Mutating a minibinder against a Catenulispora DUF4262 domain-containing protein

Target sequence: MICDSESAASQTLTPAANEALADDDAPDDDDEDAVRALVPGWFGEAAAHVRRTGWTSIGIMPGTKTPGWAFSVGLWHSYRTPEVSLFGLLLPDMQQRVNRAGRLIRDNKPFGLDIEVDGILDAAPVVAKRVHPGWYATLFGFAIGFYRGAVPPFVQLVWPDSHGLFPWQPGCGLRCRTVQPQLWLPPELHSDGPWQNPR

Starting binder sequence: GYIDEKRVKKTAKRVYKRLKKIYSDEEIAKIVANHVMKKAGISLKNIKKYKELKFQILYLIEYLKKYGDDLDHVHFARNPLLN

Predicted complex (target, then binder):
């Protein structure tokens, strides 16, 4: 059978690596563990973090043939603003941009739907689009679980191509249009690519 | 076996900061994934779990490199499209 170079047992460790790993065994007096013990276990670390800081970002890891995405949990709880989501970028970049949106909201700079918003990308605006509820269970199950079935509103932060064109505008670049879903449309209207209805 | 996300983040951060001049990001991710699985009592023959963990650690390292130590705002959930 194929056993590729990704075997867990393939690496010889230096003394420095052994020392770094040994520190992982040291006792941890972090108050985070005490807070987590007070919160029901099925909420986990994310719930404790939302309680401390207002929100966190949830990253959905991509697979070989399936995309990843990122969304917030806690913005509705803390600020009564929609949760935000981002698609089509590398996962660390998406999670960081979700956190930028959270900081704007925390700092009393919330943003409206269907208008350009600065401060989330480095050199371009995004547009926040309402997410059709038909997507919620498929894409945002962790947030739905966090709120115990009381579904918060979601928006998608949509980014433009290198010429400033958004996916709904004629001439928008192919990559920009295909790696981002159009979540303001019902799932039934999404015809091709990784964002069509789940099997 | 249970893998504690908080421990993964703390270990990845510590190992990356200490070993980035010695090992590549990929090598660090493999080292941390191996260690975390052993600590959790998860068989190293579980290739699916190993690959998932390694990719998660690589994303954490990339976040640290680009955006600094803000991992308290970074969590992961299972990809529903893989089921």
């Amino acid at each position: 059978m194929i056993c590729d170079s990704e075997s867990a047992a393939s690496q010889t460790l230096t003394p420095a690596a052994n020392e770094a790993l040994a520190d992982d065994d040291a006792p941890d007096d972090d108050d985070e563990d005490a807070v987590r013990a007070l919160v029901p276990g099925w909420f986990g670390e994310a719930a404790a973090h939302v309680r401390r800081t207002g929100w966190t970002s949830i990253g959905i890891m991509p697979g070989t043939k399936t995309p990843g995405w990122a969304f917030s949990v806690g913005l509705w709880h803390s600020y009564r603003t929609p949760e935000v989501s981002l698609f089509g970028l590398l996962l660390p970049d998406m999670q960081q941009r979700v956190n930028r949106a959270g900081r704007l909201i925390r700092d009393n700079k919330p943003f409206g739907l269907d208008i350009e918003v600065d401060g989330i990308l480095d050199a371009a605006p995004v547009v926040a689009k309402r997410v059709h509820p038909g997507w919620y269970a498929t894409l945002f199950g962790f947030a739905i679980g966090f709120y115990r079935g009381a579904v918060p509103p979601f928006v998608q932060l949509v980014w433009p191509d290198s010429h400033g064109l958004f996916p709904w505008q004629p001439g928008c670049g192919l990559r920009c249009r295909t790696v981002q879903p159009q979540l303001w449309l019902p799932p039934e209207l999404h015809s091709d690519g990784p964002w069509q209805n789940p099997r | 076996g249970y893998i504690d996300e908080k421990r993964v983040k703390k270990t990845a951060k510590r190992v990356y900061k200490r070993l980035k001049k010695i090992y590549s990001d990929e090598e660090i991710a493999k080292i941390v994934a191996n260690h975390v699985m052993k600590k959790a009592g998860i068989s190293l023959k579980n290739i699916k779990k190993y690959k998932e963990l390694k990719f998660q650690i690589l994303y954490l390292i990339e976040y640290l490199k680009k955006y600094g130590d803000d991992l308290d705002h970074v969590h992961f959930a299972r990809n529903p499209l893989l089921n």

The site on this DUF4262 protein combined an acidic stretch around Asp23 to Asp30, a strand from Thr56 to Ile60, and a helix from Leu91 to Arg100. The 83-residue binder met the first with basic side chains from its first two helices, the second with a short strand, and the last with its third helix. All structures and binding effects described here were model predictions, not experimental findings. Each variant was compared with the parent sequence, meaning the best design up to that point.

1. For p.Glu5Tyr + p.Tyr23His, the predicted outcome was a loss of affinity. Binder Glu5, in the first helix, had lain near the like-charged target Glu45, while loop residue Tyr23 had packed against and hydrogen-bonded to target Thr14. The variant could not be placed reliably, so neither mutation could be singled out, and both were dropped.

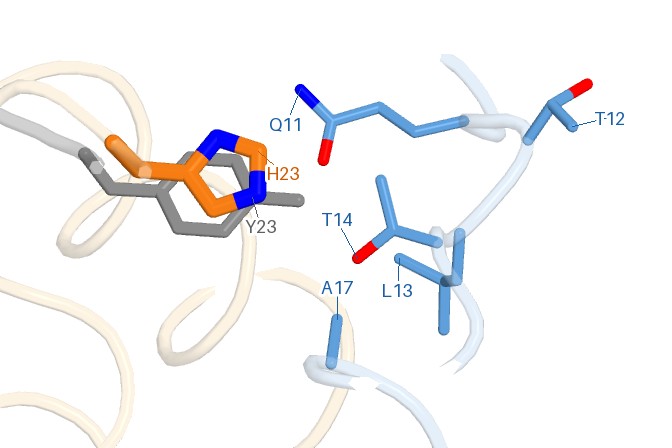
The p.Tyr23His mutation near target Leu13, Thr14 and Ala17, with the old side chain gray, the new one orange and target residues blue. Only one of the repeated predictions is pictured each time, with dashes for its possible hydrogen bonds; the discussion ignores those that don't recur across predictions.

2. With p.Glu5Gln + p.Tyr63His, engagement with the target likely intensified. The neutral binder Gln5 only grazed target Trp42 and Glu45, plausibly relieving repulsion. In the third helix, Tyr63 had rested on target Pro92, Gln95 and Gln96, whereas the smaller histidine kept only Gln96. Their contributions could not be separated here, and both entered the parent sequence.

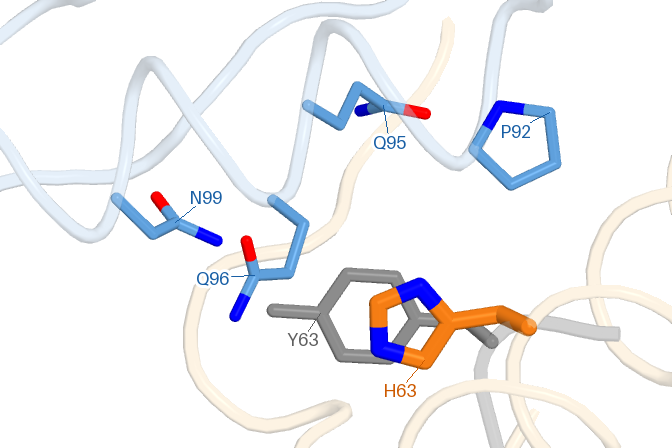
The p.Tyr63His mutation beside target Pro92, Gln95 and Gln96.

3. The p.Leu19Ile + p.Asp72Leu variant was predicted to bind far more weakly than the parent sequence. Binder Leu19, in the first helix, had lain against target Ala16 and Ala17, and the backbone of loop residue Asp72 had hydrogen-bonded to target His49. Branching near the helix backbone or a newly hydrophobic loop might have been responsible, but no dependable complex emerged.

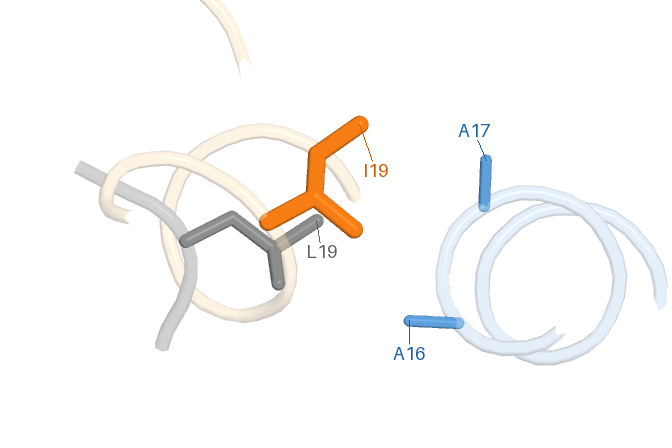
The p.Leu19Ile mutation beside target Ala16 and Ala17.

4. When p.Tyr59Val was assessed, modelled binding was stronger than for the parent sequence. The tyrosine, in the third helix, had covered target Met61, Pro62 and Leu91; valine contacted Leu91 and Pro92. Binder Phe55 now reached target Pro62, and binder His63 gained packing against target Pro92 and a hydrogen bond to Gln95. A compact hydrophobic residue apparently let its neighbors settle closer, and it was retained.

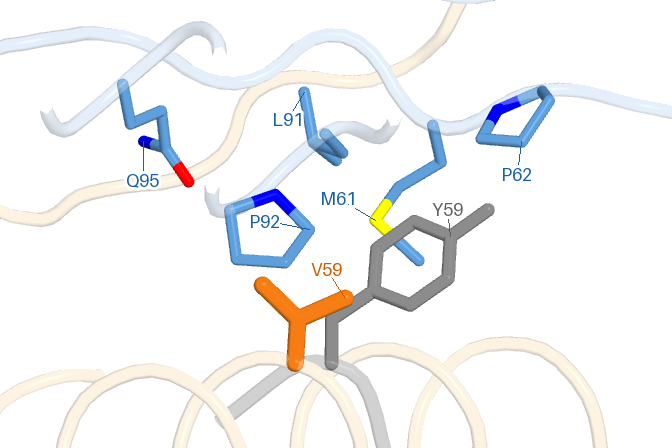
The p.Tyr59Val mutation among target Met61, Pro62, Leu91 and Pro92.

5. For p.Lys6Arg + p.Asn79Ser, the prediction was essentially unchanged affinity. In the first helix, arginine traded the lysine's salt bridge with target Asp30 for bridges to Asp28 and Asp33, but approached the positive Arg36. In the binder's tail, serine gave up the asparagine's hydrogen bonds to the target Met61 and Pro67 backbone and only brushed Ile60 and Trp69. The effects may have offset each other; neither mutation was kept.

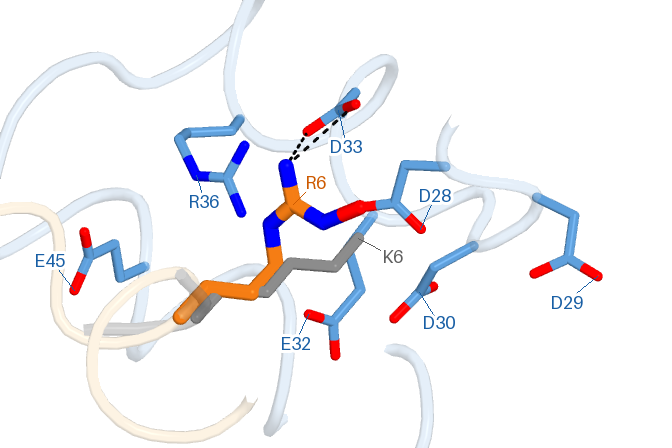
The p.Lys6Arg mutation near target Asp28, Asp30, Asp33 and Arg36.

6. With p.Gln56Arg, engagement likely remained steady. The glutamine, in the third helix, had leaned on target Met61, whereas arginine found no lasting partner. Contacts elsewhere were both gained and lost, suggesting that this packing mattered little. The parent sequence stood.

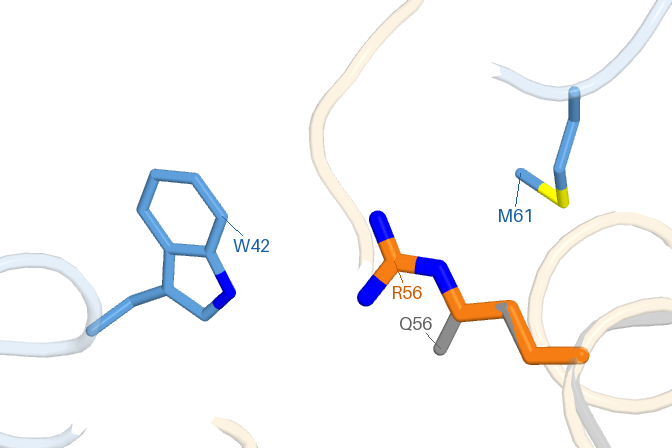
The p.Gln56Arg mutation near target Trp42 and Met61.

7. The p.Glu27Lys variant was computed to bind much more weakly. The glutamate, in the second helix, had touched target Ile2; lysine made no stable contact, and the binder shifted, separating binder Tyr2 from target Gly41 and binder Lys6 from target Asp30. The local contacts did not explain so large a loss, although reversing a charge could have disturbed the binder's own helices.

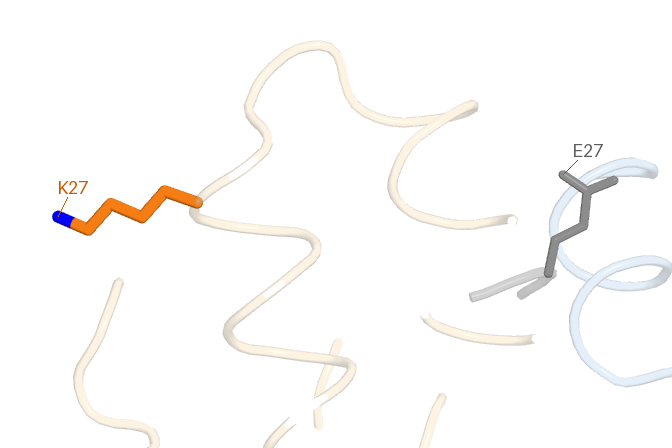
The p.Glu27Lys mutation, with the old binder laid onto the new pose and no target residue near enough to draw.

8. Assessment of p.His73Lys gave far weaker predicted binding. Just before the binder's strand, the histidine had nestled against target Thr53, Trp55 and Asn99 and hydrogen-bonded to the Trp55 backbone, while its own backbone paired with target Ser57. The lysine variant had no reliable placement. A flexible, charged chain probably could not replace a ring that seated the start of the strand.

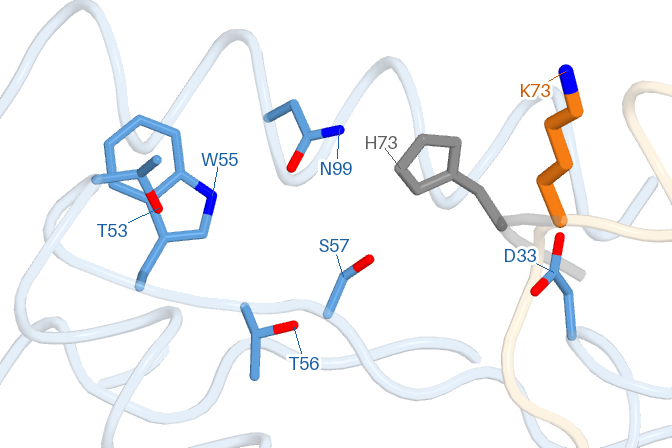
The p.His73Lys mutation among target Thr53, Trp55, Ser57 and Asn99.

9. For p.Asp70Thr, the predicted outcome was a gain of affinity. Neither residue held a steady target contact from this loop after the third helix. Binder His63 gained packing against target Gln95, while binder Asp72 lost packing against target His49. These changes offered no clear explanation, though removing a negative charge may have suited an acidic target. Threonine was carried forward.

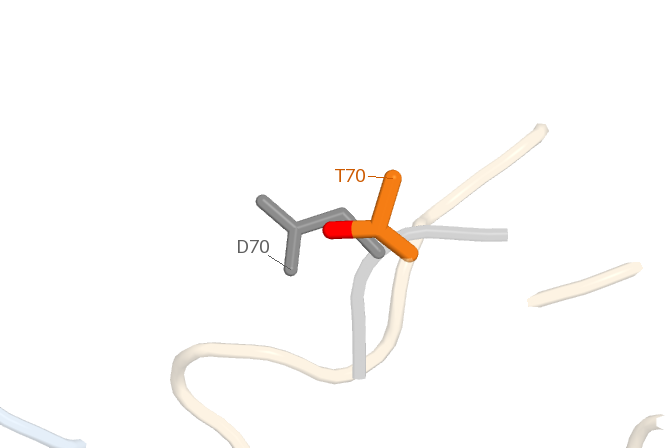
The p.Asp70Thr mutation, with no target residue near enough to draw.

10. With p.Gln5His + p.His63Leu, engagement likely faded sharply. Binder Gln5 had bonded through its backbone to target Glu45, and binder His63 had packed against target Pro92 and Gln95, hydrogen-bonding to the latter. Leucine could not supply that bond, but with two mutations and no trustworthy complex, the cause stayed uncertain.

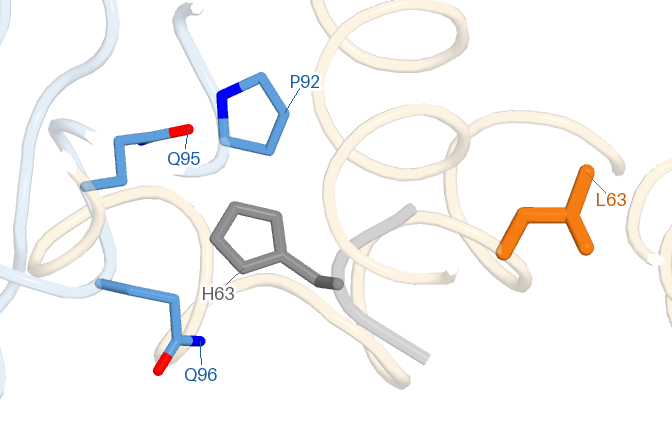
The p.His63Leu mutation beside target Pro92, Gln95 and Gln96, with the variant laid onto the earlier pose.

11. The p.Tyr67Asn variant was predicted to bind far more weakly than the parent sequence. Late in the third helix, tyrosine had hydrogen-bonded to target Asp93 and Arg97 and packed against Gln96. Asparagine scarcely reached Gln96, and the binder moved, losing distant contacts such as binder Ile31 with target Leu21. The side chain may have been too short for this position.

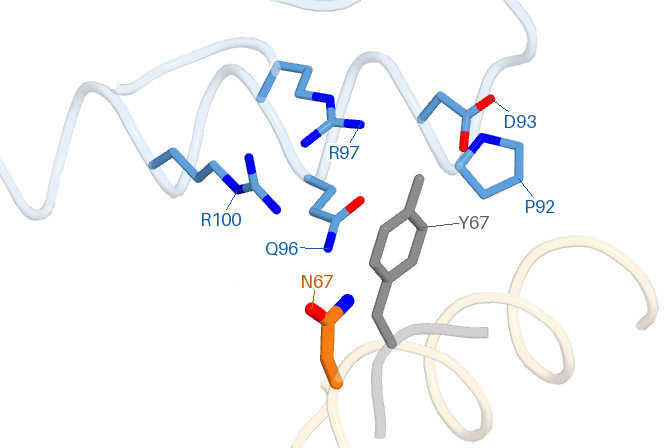
The p.Tyr67Asn mutation near target Asp93, Gln96 and Arg97.

12. When p.Lys51His + p.Tyr67Leu was assessed, modelled binding was again much weaker. Binder Lys51, also in the third helix, had only skimmed target Asp4, while leucine lacked the tyrosine's reach toward target Asp93 and Arg97. No credible complex resulted. Shortening binder residue 67 was a plausible cause, but the histidine could have contributed.

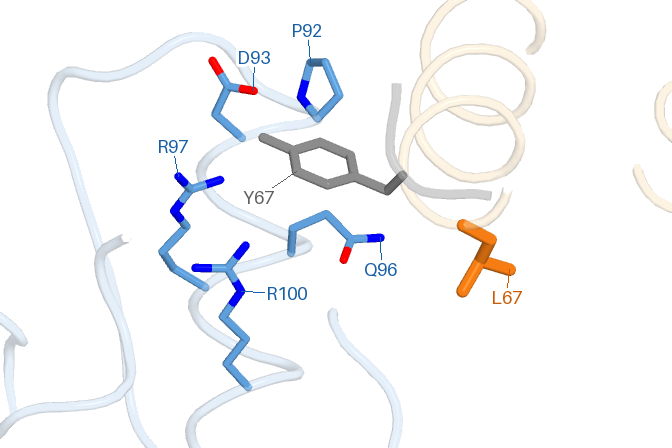
The p.Tyr67Leu mutation near target Asp93, Gln96 and Arg97, with the variant laid onto the earlier pose.

13. For p.Asp4Ser, the prediction was increased affinity. Near the binder's amino terminus, aspartate had formed a salt bridge with target Arg36 but sat close to Glu45. Serine gave up both the bridge and the repulsion. Binder Tyr2 gained packing against target Trp42 and a hydrogen bond to Glu45, and binder His35 bonded to target Asp25. The charge had apparently cost more than it earned, and serine joined the parent sequence.

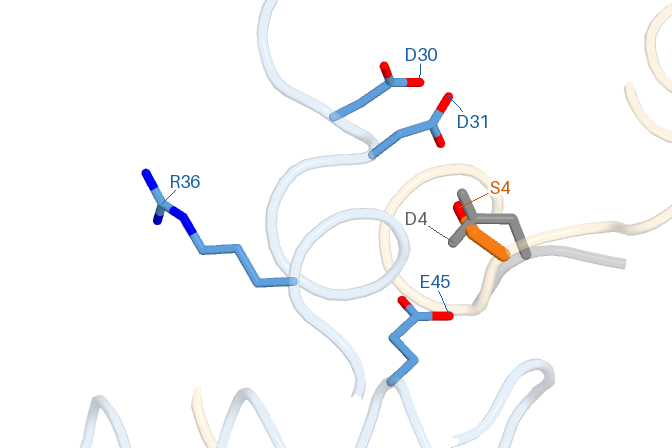
The p.Asp4Ser mutation near target Arg36 and Glu45.

14. With p.Tyr67Arg, engagement likely held steady. Arginine kept none of the tyrosine's contacts with target Asp93, Gln96 and Arg97, although binder Lys66 now packed against target Gln96 and binder Arg7 bridged to target Asp31. The tyrosine's hydrogen bonds thus seemed dispensable. Length might have distinguished arginine from asparagine and leucine, but the contacts did not establish this. Tyrosine stayed.

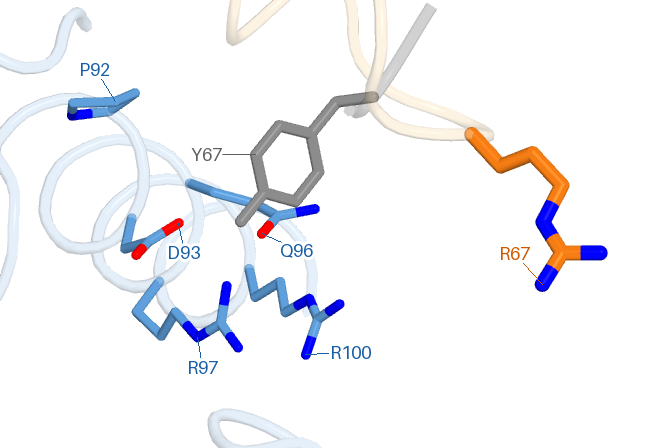
The p.Tyr67Arg mutation near target Asp93, Gln96 and Arg97.

15. The p.His63Tyr variant, which restored the starting residue, was computed to bind far more weakly. Histidine had packed against target Pro92, Gln95 and Gln96 and hydrogen-bonded to both glutamines; tyrosine touched only Pro92. The salt bridge from binder Lys10 to target Asp28 also disappeared. This single mutation suggested that the smaller polar ring fitted better, at least in this parent sequence.

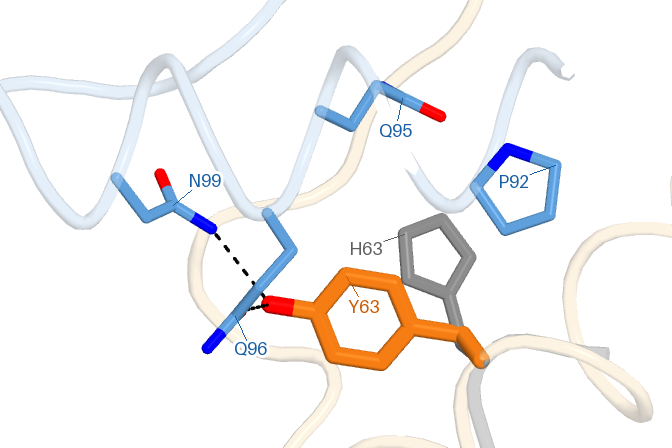
The p.His63Tyr mutation beside target Pro92, Gln95 and Gln96.

16. Assessment of p.Lys54Asn + p.Asn79Trp gave much weaker predicted binding. Binder Lys54, in the third helix, had formed a salt bridge with target Glu6. Binder Asn79 had lain against target Ile60 and Trp69, hydrogen-bonding to Thr66 and the Met61 backbone. Lost charge pairing or crowding by tryptophan could each have mattered, but the variant could not be positioned with confidence.

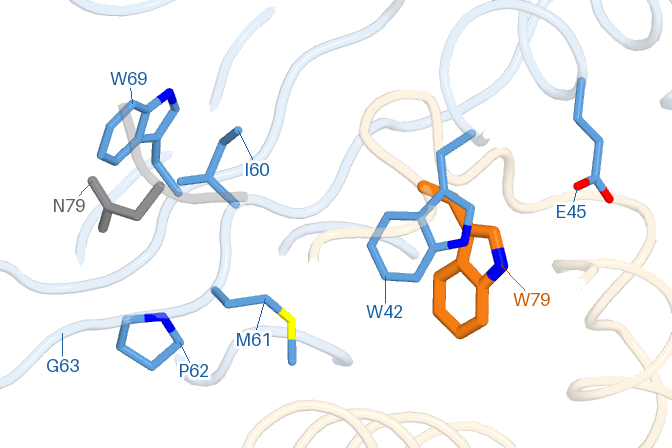
The p.Asn79Trp mutation near target Ile60, Met61 and Trp69, with the variant laid onto the earlier pose.

17. For p.Arg14Lys + p.Asn34Glu, the predicted outcome was little change in affinity. In the first helix, lysine preserved the arginine's packing against target Asp23 and Asp24 and added a salt bridge to Asp23. In the second, glutamate lost the asparagine's hydrogen bond to the target Ala8 backbone. Gain and loss may have balanced, and neither mutation was adopted.

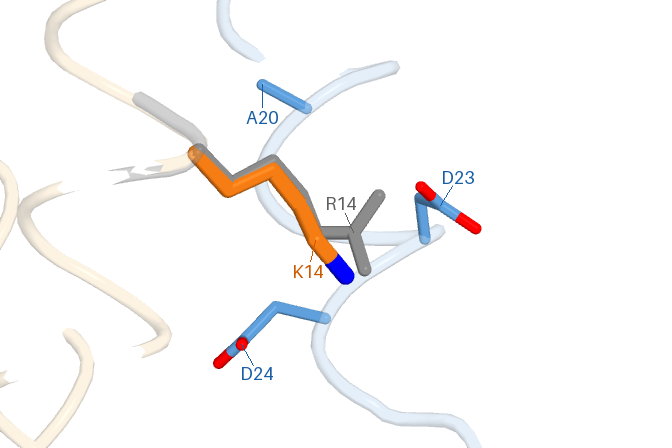
The p.Arg14Lys mutation beside target Ala20, Asp23 and Asp24.

The best design was variant 13, carrying p.Asp4Ser + p.Glu5Gln + p.Tyr59Val + p.Tyr63His + p.Asp70Thr. It was predicted to bind far more strongly than the starting binder, through a confidently modelled interface.

Final binder sequence: GYISQKRVKKTAKRVYKRLKKIYSDEEIAKIVANHVMKKAGISLKNIKKYKELKFQILVLIEHLKKYGDTLDHVHFARNPLLN

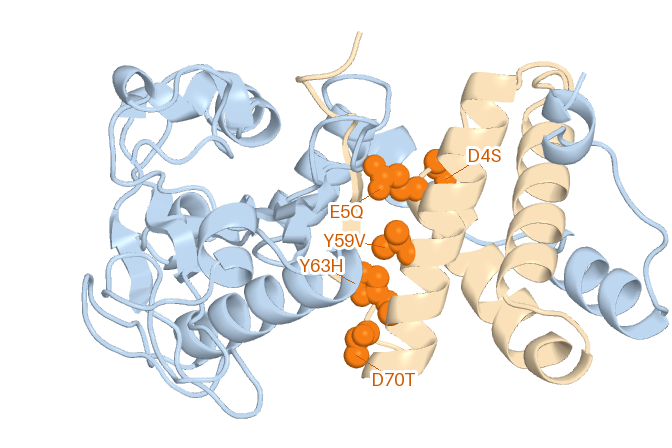
The whole final complex, with the target pale blue, the binder pale orange and side chains differing from the start as orange spheres.

Overall, the predictions favored a binder that served three surfaces. The target's acidic stretch was met by basic binder residues at 7, 10, 14, 18 and 39, with neutral residues preferred at 4 and possibly 5, near target Glu45. The target strand paired with binder residues 73 to 77, seated by histidine at 73, with Phe76 against target Met61 and Leu91. The target helix favored a compact hydrophobic residue at binder position 59, histidine at 63 and a long side chain, tyrosine or arginine, at 67. Threonine was preferred to aspartate at nearby position 70.

The predictions disfavored lysine at binder positions 27 and 73, tyrosine at 63 and asparagine at 67. Leucine at 63 or 67 and tryptophan at 79 were also suspect, although each appeared only alongside a second mutation.